The target is a DUF861 domain-containing protein from Paracoccaceae.

Target sequence: MSHPNVFALTPESSTLAKLEPCSVVPPEAVIDGNPQERGALLLESADGKMVVGIWECTPYAEVFESYPGDEFCQVLSGKVTLTDADGHESTFVAGDSYVVPKGFKGTFRVVESMRKYYALYTG

Starting nanobody, numbered sequentially along the chain: QVQLVESGGGLVQAGDSLRLACAASGINFGIATMGWFRQAPGKEREYIARIIWATGITYYADSVKGRYTISRDNAKNTAYLQMNSLKPEDTANYYCAASTLRFGLSELLRIYYWGQGTQVTVSS

Predicted structure:
Amino acid sequence: MSHPNVFALTPESSTLAKLEPCSVVPPEAVIDGNPQERGALLLESADGKMVVGIWECTPYAEVFESYPGDEFCQVLSGKVTLTDADGHESTFVAGDSYVVPKGFKGTFRVVESMRKYYALYTG
Amino acid sequence: QVQLVESGGGLVQAGDSLRLACAASGINFGIATMGWFRQAPGKEREYIARIIWATGITYYADSVKGRYTISRDNAKNTAYLQMNSLKPEDTANYYCAASTLRFGLSELLRIYYWGQGTQVTVSS
Repeated sequence: MSHPNVFALTPESSTLAKLEPCSVVPPEAVIDGNPQERGALLLESADGKMVVGIWECTPYAEVFESYPGDEFCQVLSGKVTLTDADGHESTFVAGDSYVVPKGFKGTFRVVESMRKYYALYTG
Repeated sequence: QVQLVESGGGLVQAGDSLRLACAASGINFGIATMGWFRQAPGKEREYIARIIWATGITYYADSVKGRYTISRDNAKNTAYLQMNSLKPEDTANYYCAASTLRFGLSELLRIYYWGQGTQVTVSS
């Protein structure tokens, strides 16, 4: 049996990925704009609790009531903000990375059409 | 409007091989995982194998490891299950499955789609 290969997650790799239209954002959470999403699922752990992929989207905003897992994101292009329940806003652009801890409550806004790598753990 | 259509089942003898196919439509393949499950009479449905569509990464249940191979053909939107060295205990109805992920307000939801199944019977 062969051993699995590594998969590169570089900025160049994200432009070569075959991204397809998707709808992972819940419509009832949207508070501004009309998200036009595209993505690719690159890895899912054997137990299904960790996923890694690419997501891109046009400008919109949504409310997180209680984020369902711990997420690491690396912004590849565009601009996003996360605003916590106390009103503290953080802005991320290409080259920045951020985490969203499980249970996070706040607002996620795509300010300029953006693309990111993400890893999400829900276990 | 998601459709999964299995084919390739039948009656074979122990030691034979079979290849199952699952033609899929109406699903966003880039964000999909496809797989195979089986159910023998009187038993719970058993996970067998799955494939991450975009990358081709595969996973197998211990019960079939080394004997079964899952693959996919992007051009035909079809997943395959190659079953080798079949045993009578492999007799079951084999189901193709697909799953995608979606967010709810406070949870991550896994949505499953199922085919109708194709029967595999392995005689001694």

Binding has not been measured; all structures and outcomes here are computed predictions.

## Variant 1

Is R50F/R102Q an upgrade on the starting nanobody? No, it is a predicted downgrade and is discarded. Binder R50, in CDR2, hydrogen-bonds to the backbone of target S45 and A46, which a phenylalanine side chain cannot do. In CDR3, Q102 settles against target V24, but neighbouring F103 loses target P26 and P68. Either change could be responsible.

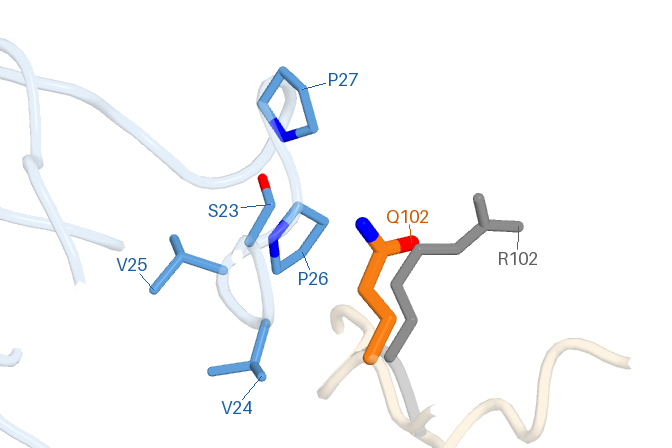
R102Q near target S23 to P27, with the old side chain gray, the new one orange and target residues blue. Each close-up shows one of several predicted models, with close polar atoms joined by dashes; a bond that most other predictions lack is treated as absent in the text.

## Variant 2

Which way does G30T/F103T shift affinity? Downward; predicted affinity drops sharply. T30, in CDR1, adds contacts around target K18, E20 and A40. T103 keeps a backbone hydrogen bond to target V24 but gives up the ring's packing against V24, P26, Y67 and L120. That hydrophobic loss may outweigh the gains.

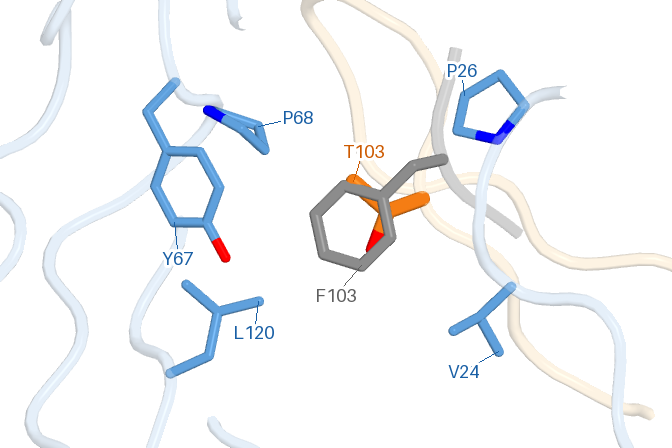
F103T beside target V24, P26, Y67, P68 and L120.

## Variant 3

Is the binder improved by T33R/S106N? It appears not; predicted binding worsens. R33, in CDR1, turns a hydrogen bond with target E44 into a salt bridge, while binder position 106 stays peripheral. However, the pose shifts, and CDR3 loses contacts with target V24 and V51, possibly costing more than the charge pair provides.

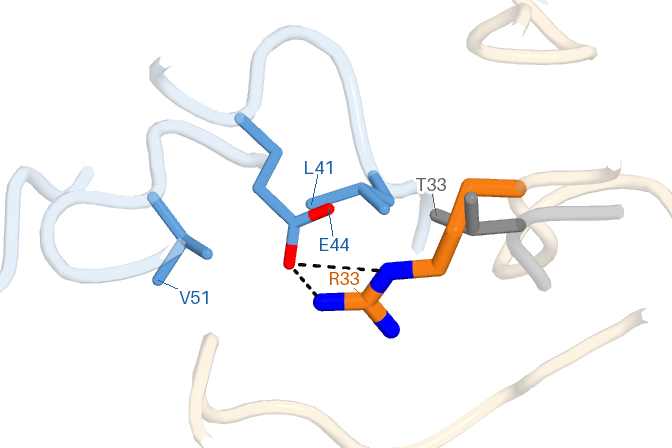
T33R beside target L41, E44 and V51.

## Variant 4

Would L101N/F103D be a step backward? Yes, predicted binding worsens greatly. Binder L101 rests on target V51, and F103 covers the patch around target Y67 and L120. Polar replacements probably suit these greasy surfaces poorly, but the variant cannot be placed reliably, so its contacts are unknown.

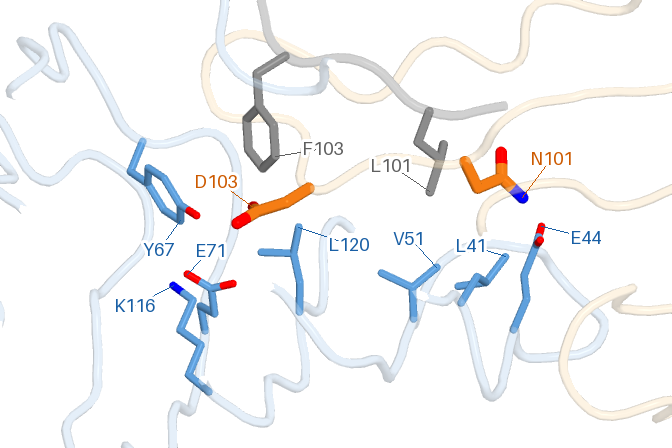
L101N/F103D laid onto the earlier pose, near target V51, Y67, E71 and L120.

## Variant 5

Is L105R/R110I an upgrade? No, it is a large predicted downgrade, with no dependable binding position. In the starting CDR3, L105 lies against target E28 and A29, while R110 forms a salt bridge with target E44 and a hydrogen bond to the G48 backbone. Losing those polar links may hurt, as may replacing the leucine.

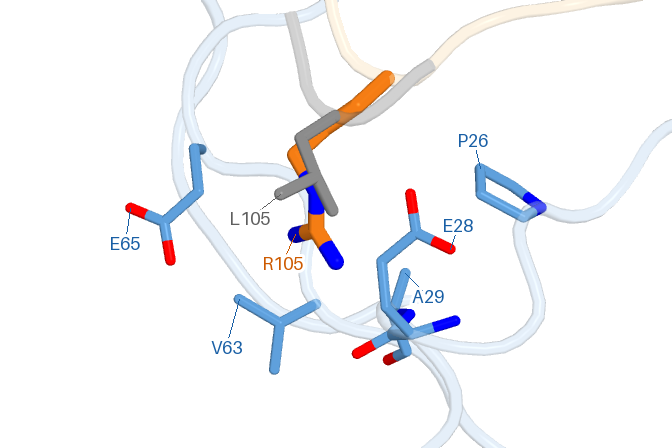
L105R near target P26, E28, A29 and E65.

## Variant 6

In which direction does T55K/I57V move affinity? Downward; computed affinity falls steeply. Binder T55 and I57 together cover target F7, L42 and L43, and T55 hydrogen-bonds to the L42 backbone. The pose shifts, and neither replacement keeps a stable contact. A long, charged lysine plausibly fits this nonpolar patch badly, though the shorter valine may contribute.

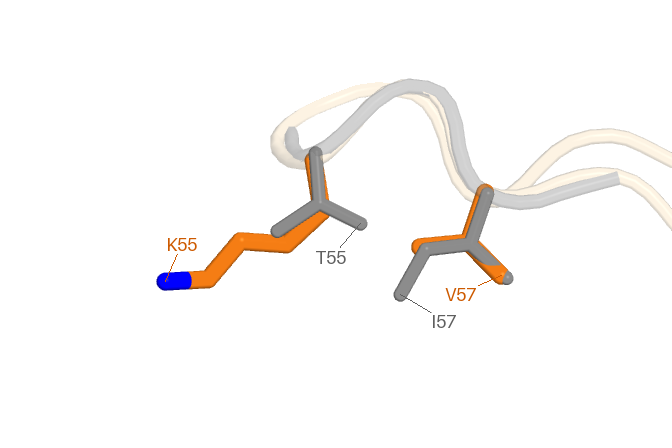
T55K/I57V with the old binder laid onto the new pose and no target residue near enough to draw.

## Variant 7

Does I52D/Y59W improve the binder? It appears not; modelled binding is much worse. Binder I52 contacts target L41 and E44, and Y59 lies along target E44 to A46. Aspartate could be repelled by E44, and tryptophan adds bulk, but the new pose is too uncertain to confirm either explanation.

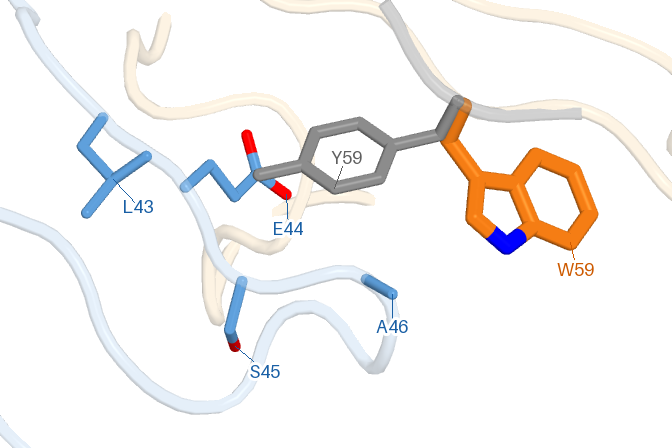
Y59W laid onto the earlier pose, beside target L43 to A46.

## Variant 8

Would Y59N/L101D set the binder back? Yes, predicted binding deteriorates severely, and no reliable pose emerges. The changes remove the tyrosine that hydrogen-bonds to target E44's backbone and the leucine that meets target V51. Putting a charge against that valine is a plausible cause, though it is not tested alone.

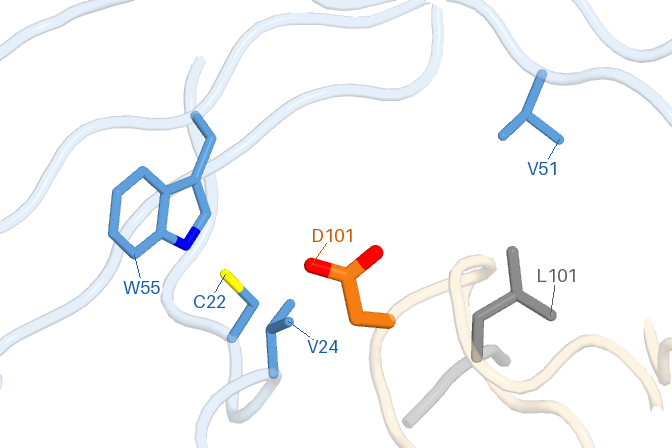
L101D near target C22, V24, V51 and W55.

## Variant 9

Is F103M/E107G an upgrade? No, the prediction is a major downgrade. Binder M103 still meets target V24, P68 and L120 but misses P26 and Y67, suggesting that a flexible chain cannot replace the flat ring. Binder position 107 only grazes target P68 either way, although glycine could loosen the loop.

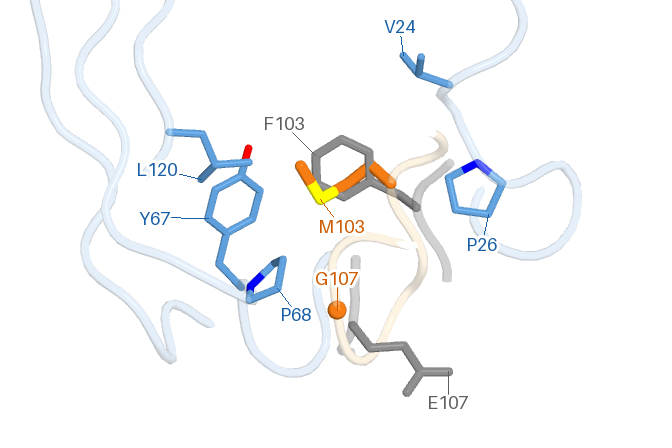
F103M/E107G with target V24, P26, Y67, P68 and L120.

## Variant 10

Which way does I31Y/R102H push affinity? Downward; it is expected to drop. The larger Y31 in CDR1 adds target V24 and A40 to its contacts with C22 and G39, while H102 finds no lasting partner. Binder F103 loses target P26 and Y67, so the extra bulk may disturb packing nearby.

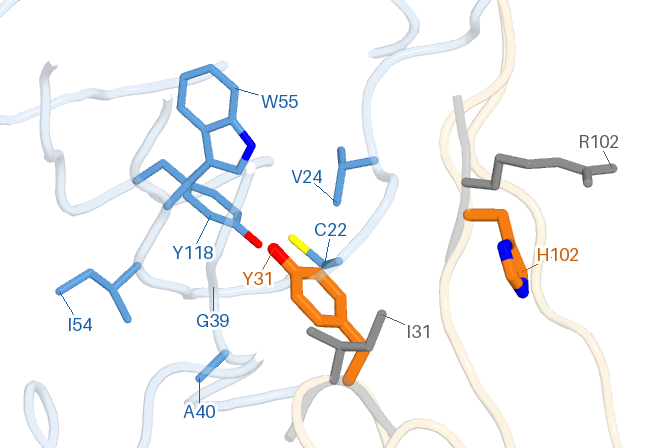
I31Y/R102H with target C22, V24, G39 and A40.

## Variant 11

Is the starting binder, still the best design so far, improved by N28T/G104T? It appears so; predicted binding strengthens, and both changes are carried forward. Binder N28 hydrogen-bonds to the backbone of target P21, whereas neither new threonine makes much contact.

Instead, the pose shifts. Binder F29 now lies against target P21, C22 and S23, while CDR1 gives up hydrogen bonds to target L41 and E44. The benefit may come from this reseating, and neither change can be credited alone.

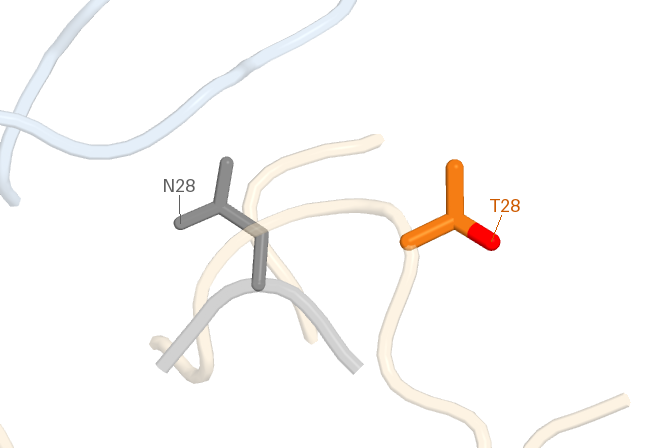
N28T with the old binder laid onto the new pose and no target residue within drawing range.

## Variant 12

Would L101A/F103Y be a step backward from this new design? Yes, a large one in predicted binding. Binder L101 now nestles against target C22 and A40, and alanine no longer reaches A40. Y103 retains phenylalanine's contacts with target S23 and V24, but other CDR3 packing thins. The leucine may help seat the whole loop.

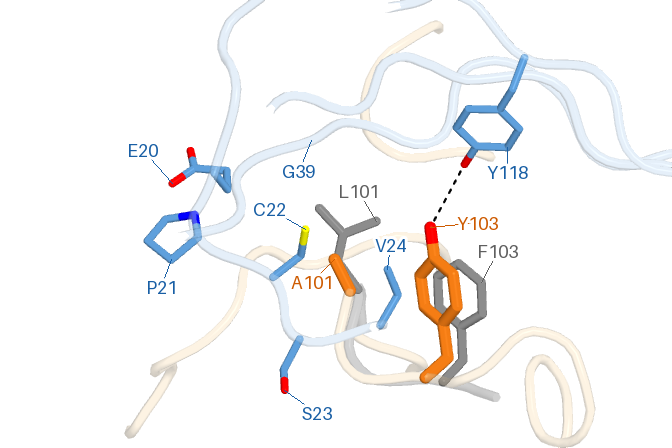
L101A/F103Y near target C22, S23, V24 and Y118.

## Variant 13

Is L101A/F103L an upgrade? No, it is a steep predicted downgrade. Both binder positions lose their backbone hydrogen bonds to target S23 and merely brush the surface. Sharing L101A with the previous variant casts suspicion on alanine, while the difference suggests that a ring at 103 helps keep the backbones paired.

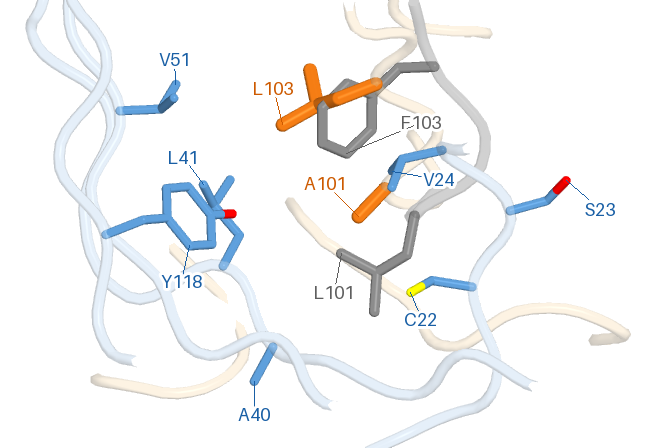
L101A/F103L near target C22, S23, V24 and A40.

## Variant 14

Where does L101V/L109F send affinity? Downward; predicted affinity falls a long way. Like alanine, V101 keeps target C22 but misses A40. Binder position 109 trades target L41 and E44 for V51 and L120, and binder I52 also loses L41. Valine may be too short, phenylalanine too bulky, or both.

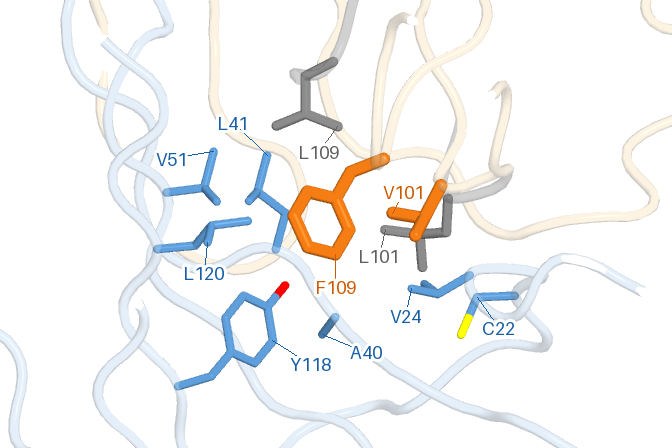
L101V/L109F among target C22, A40, L41, V51 and L120.

## Variant 15

Is the binder improved by T28R/R50P? It appears not; predicted binding is about the same, and the changes are not kept. Binder position 28 still only skims target P21. P50 loses arginine's salt bridge to target E44 and hydrogen bond to S45, while binder I52 gains target L43. R50 therefore seems dispensable in this pose, unless something offsets its loss.

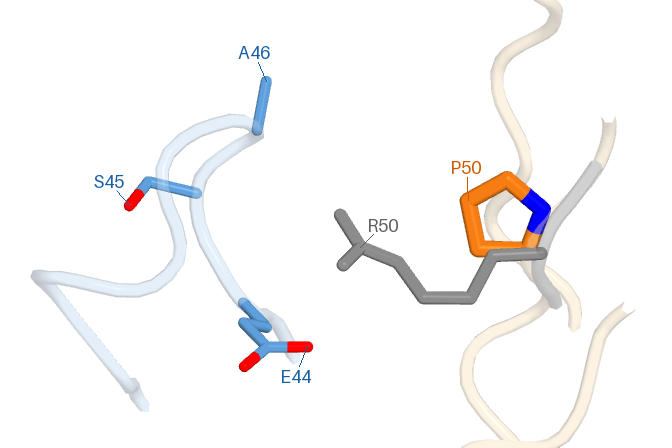
R50P beside target E44, S45 and A46.

## Variant 16

Would Y59L/R102K be a step backward? No, it is a predicted step forward, and both changes are kept. L59 gives up tyrosine's hydrogen bond to the backbone of target E44 and its close packing on A46. K102 meets target S23 as arginine does. Binder I52 gains target L43, but so it does in the previous variant, and the contacts do not clearly explain the improvement.

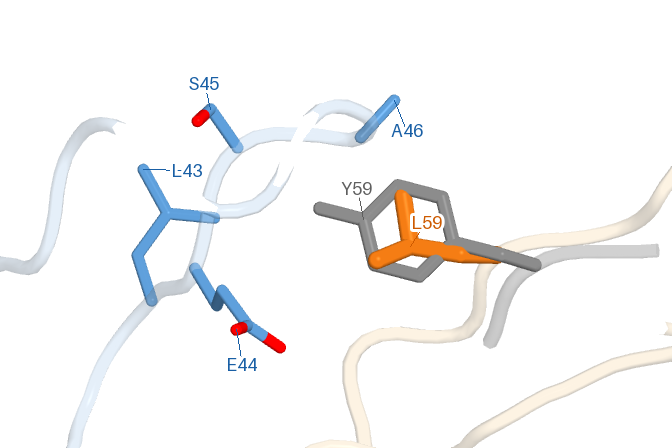
Y59L beside target L43, E44, S45 and A46.

## Variant 17

Is L105Q/R110L an upgrade? No, it is a severe predicted downgrade. In the best design so far, L105 covers target Y67, P68 and L120, and R110 hydrogen-bonds to the backbone of target G48. Glutamine probably suits that hydrophobic patch poorly, and a leucine side chain cannot donate the bond. The variant's own pose is too uncertain to interpret.

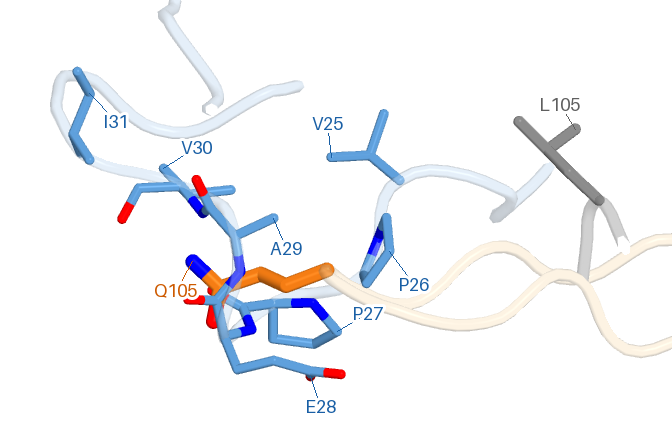
L105Q laid onto the earlier pose, with target V25 to I31.

## What the target wants

The best design overall is variant 16, which carries N28T/Y59L/R102K/G104T and is predicted to bind far better than the starting nanobody.

Final sequence: QVQLVESGGGLVQAGDSLRLACAASGITFGIATMGWFRQAPGKEREYIARIIWATGITLYADSVKGRYTISRDNAKNTAYLQMNSLKPEDTANYYCAASTLKFTLSELLRIYYWGQGTQVTVSS

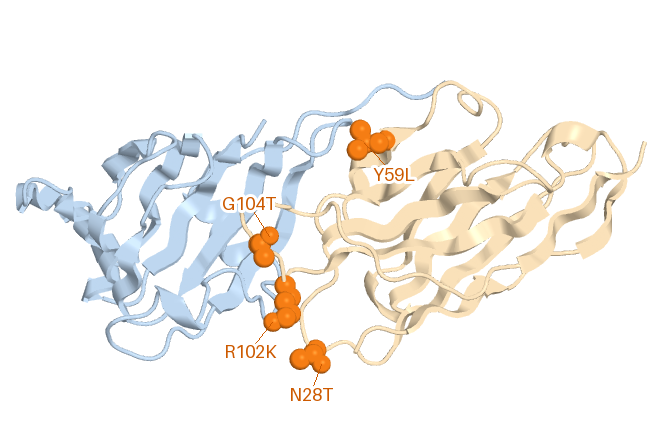
The final complex, with the target pale blue, the binder pale orange and the changed side chains as orange spheres.

The predictions favor a largely hydrophobic CDR3. Binder L101 and F103 pair with the backbone of target S23 while covering C22, A40 and V24. Leucines at binder positions 105, 108 and 109 spread across target Y67, P68, L120, V51 and L41, and binder R110 supplies a hydrogen bond to target G48.

They also favor keeping the uncharged I52, T55 and I57 of CDR2 against target F7 and L41 to E44, with the ring of binder F29 on target P21 to S23. Binder positions 28, 59, 102 and 104, and apparently 50 in the final pose, allow more freedom.

The predictions argue against shortening L101, replacing F103, or putting polar or charged side chains on the hydrophobic patches, even when a companion change adds contacts. Because the changes come in pairs, each single-position preference remains an inference.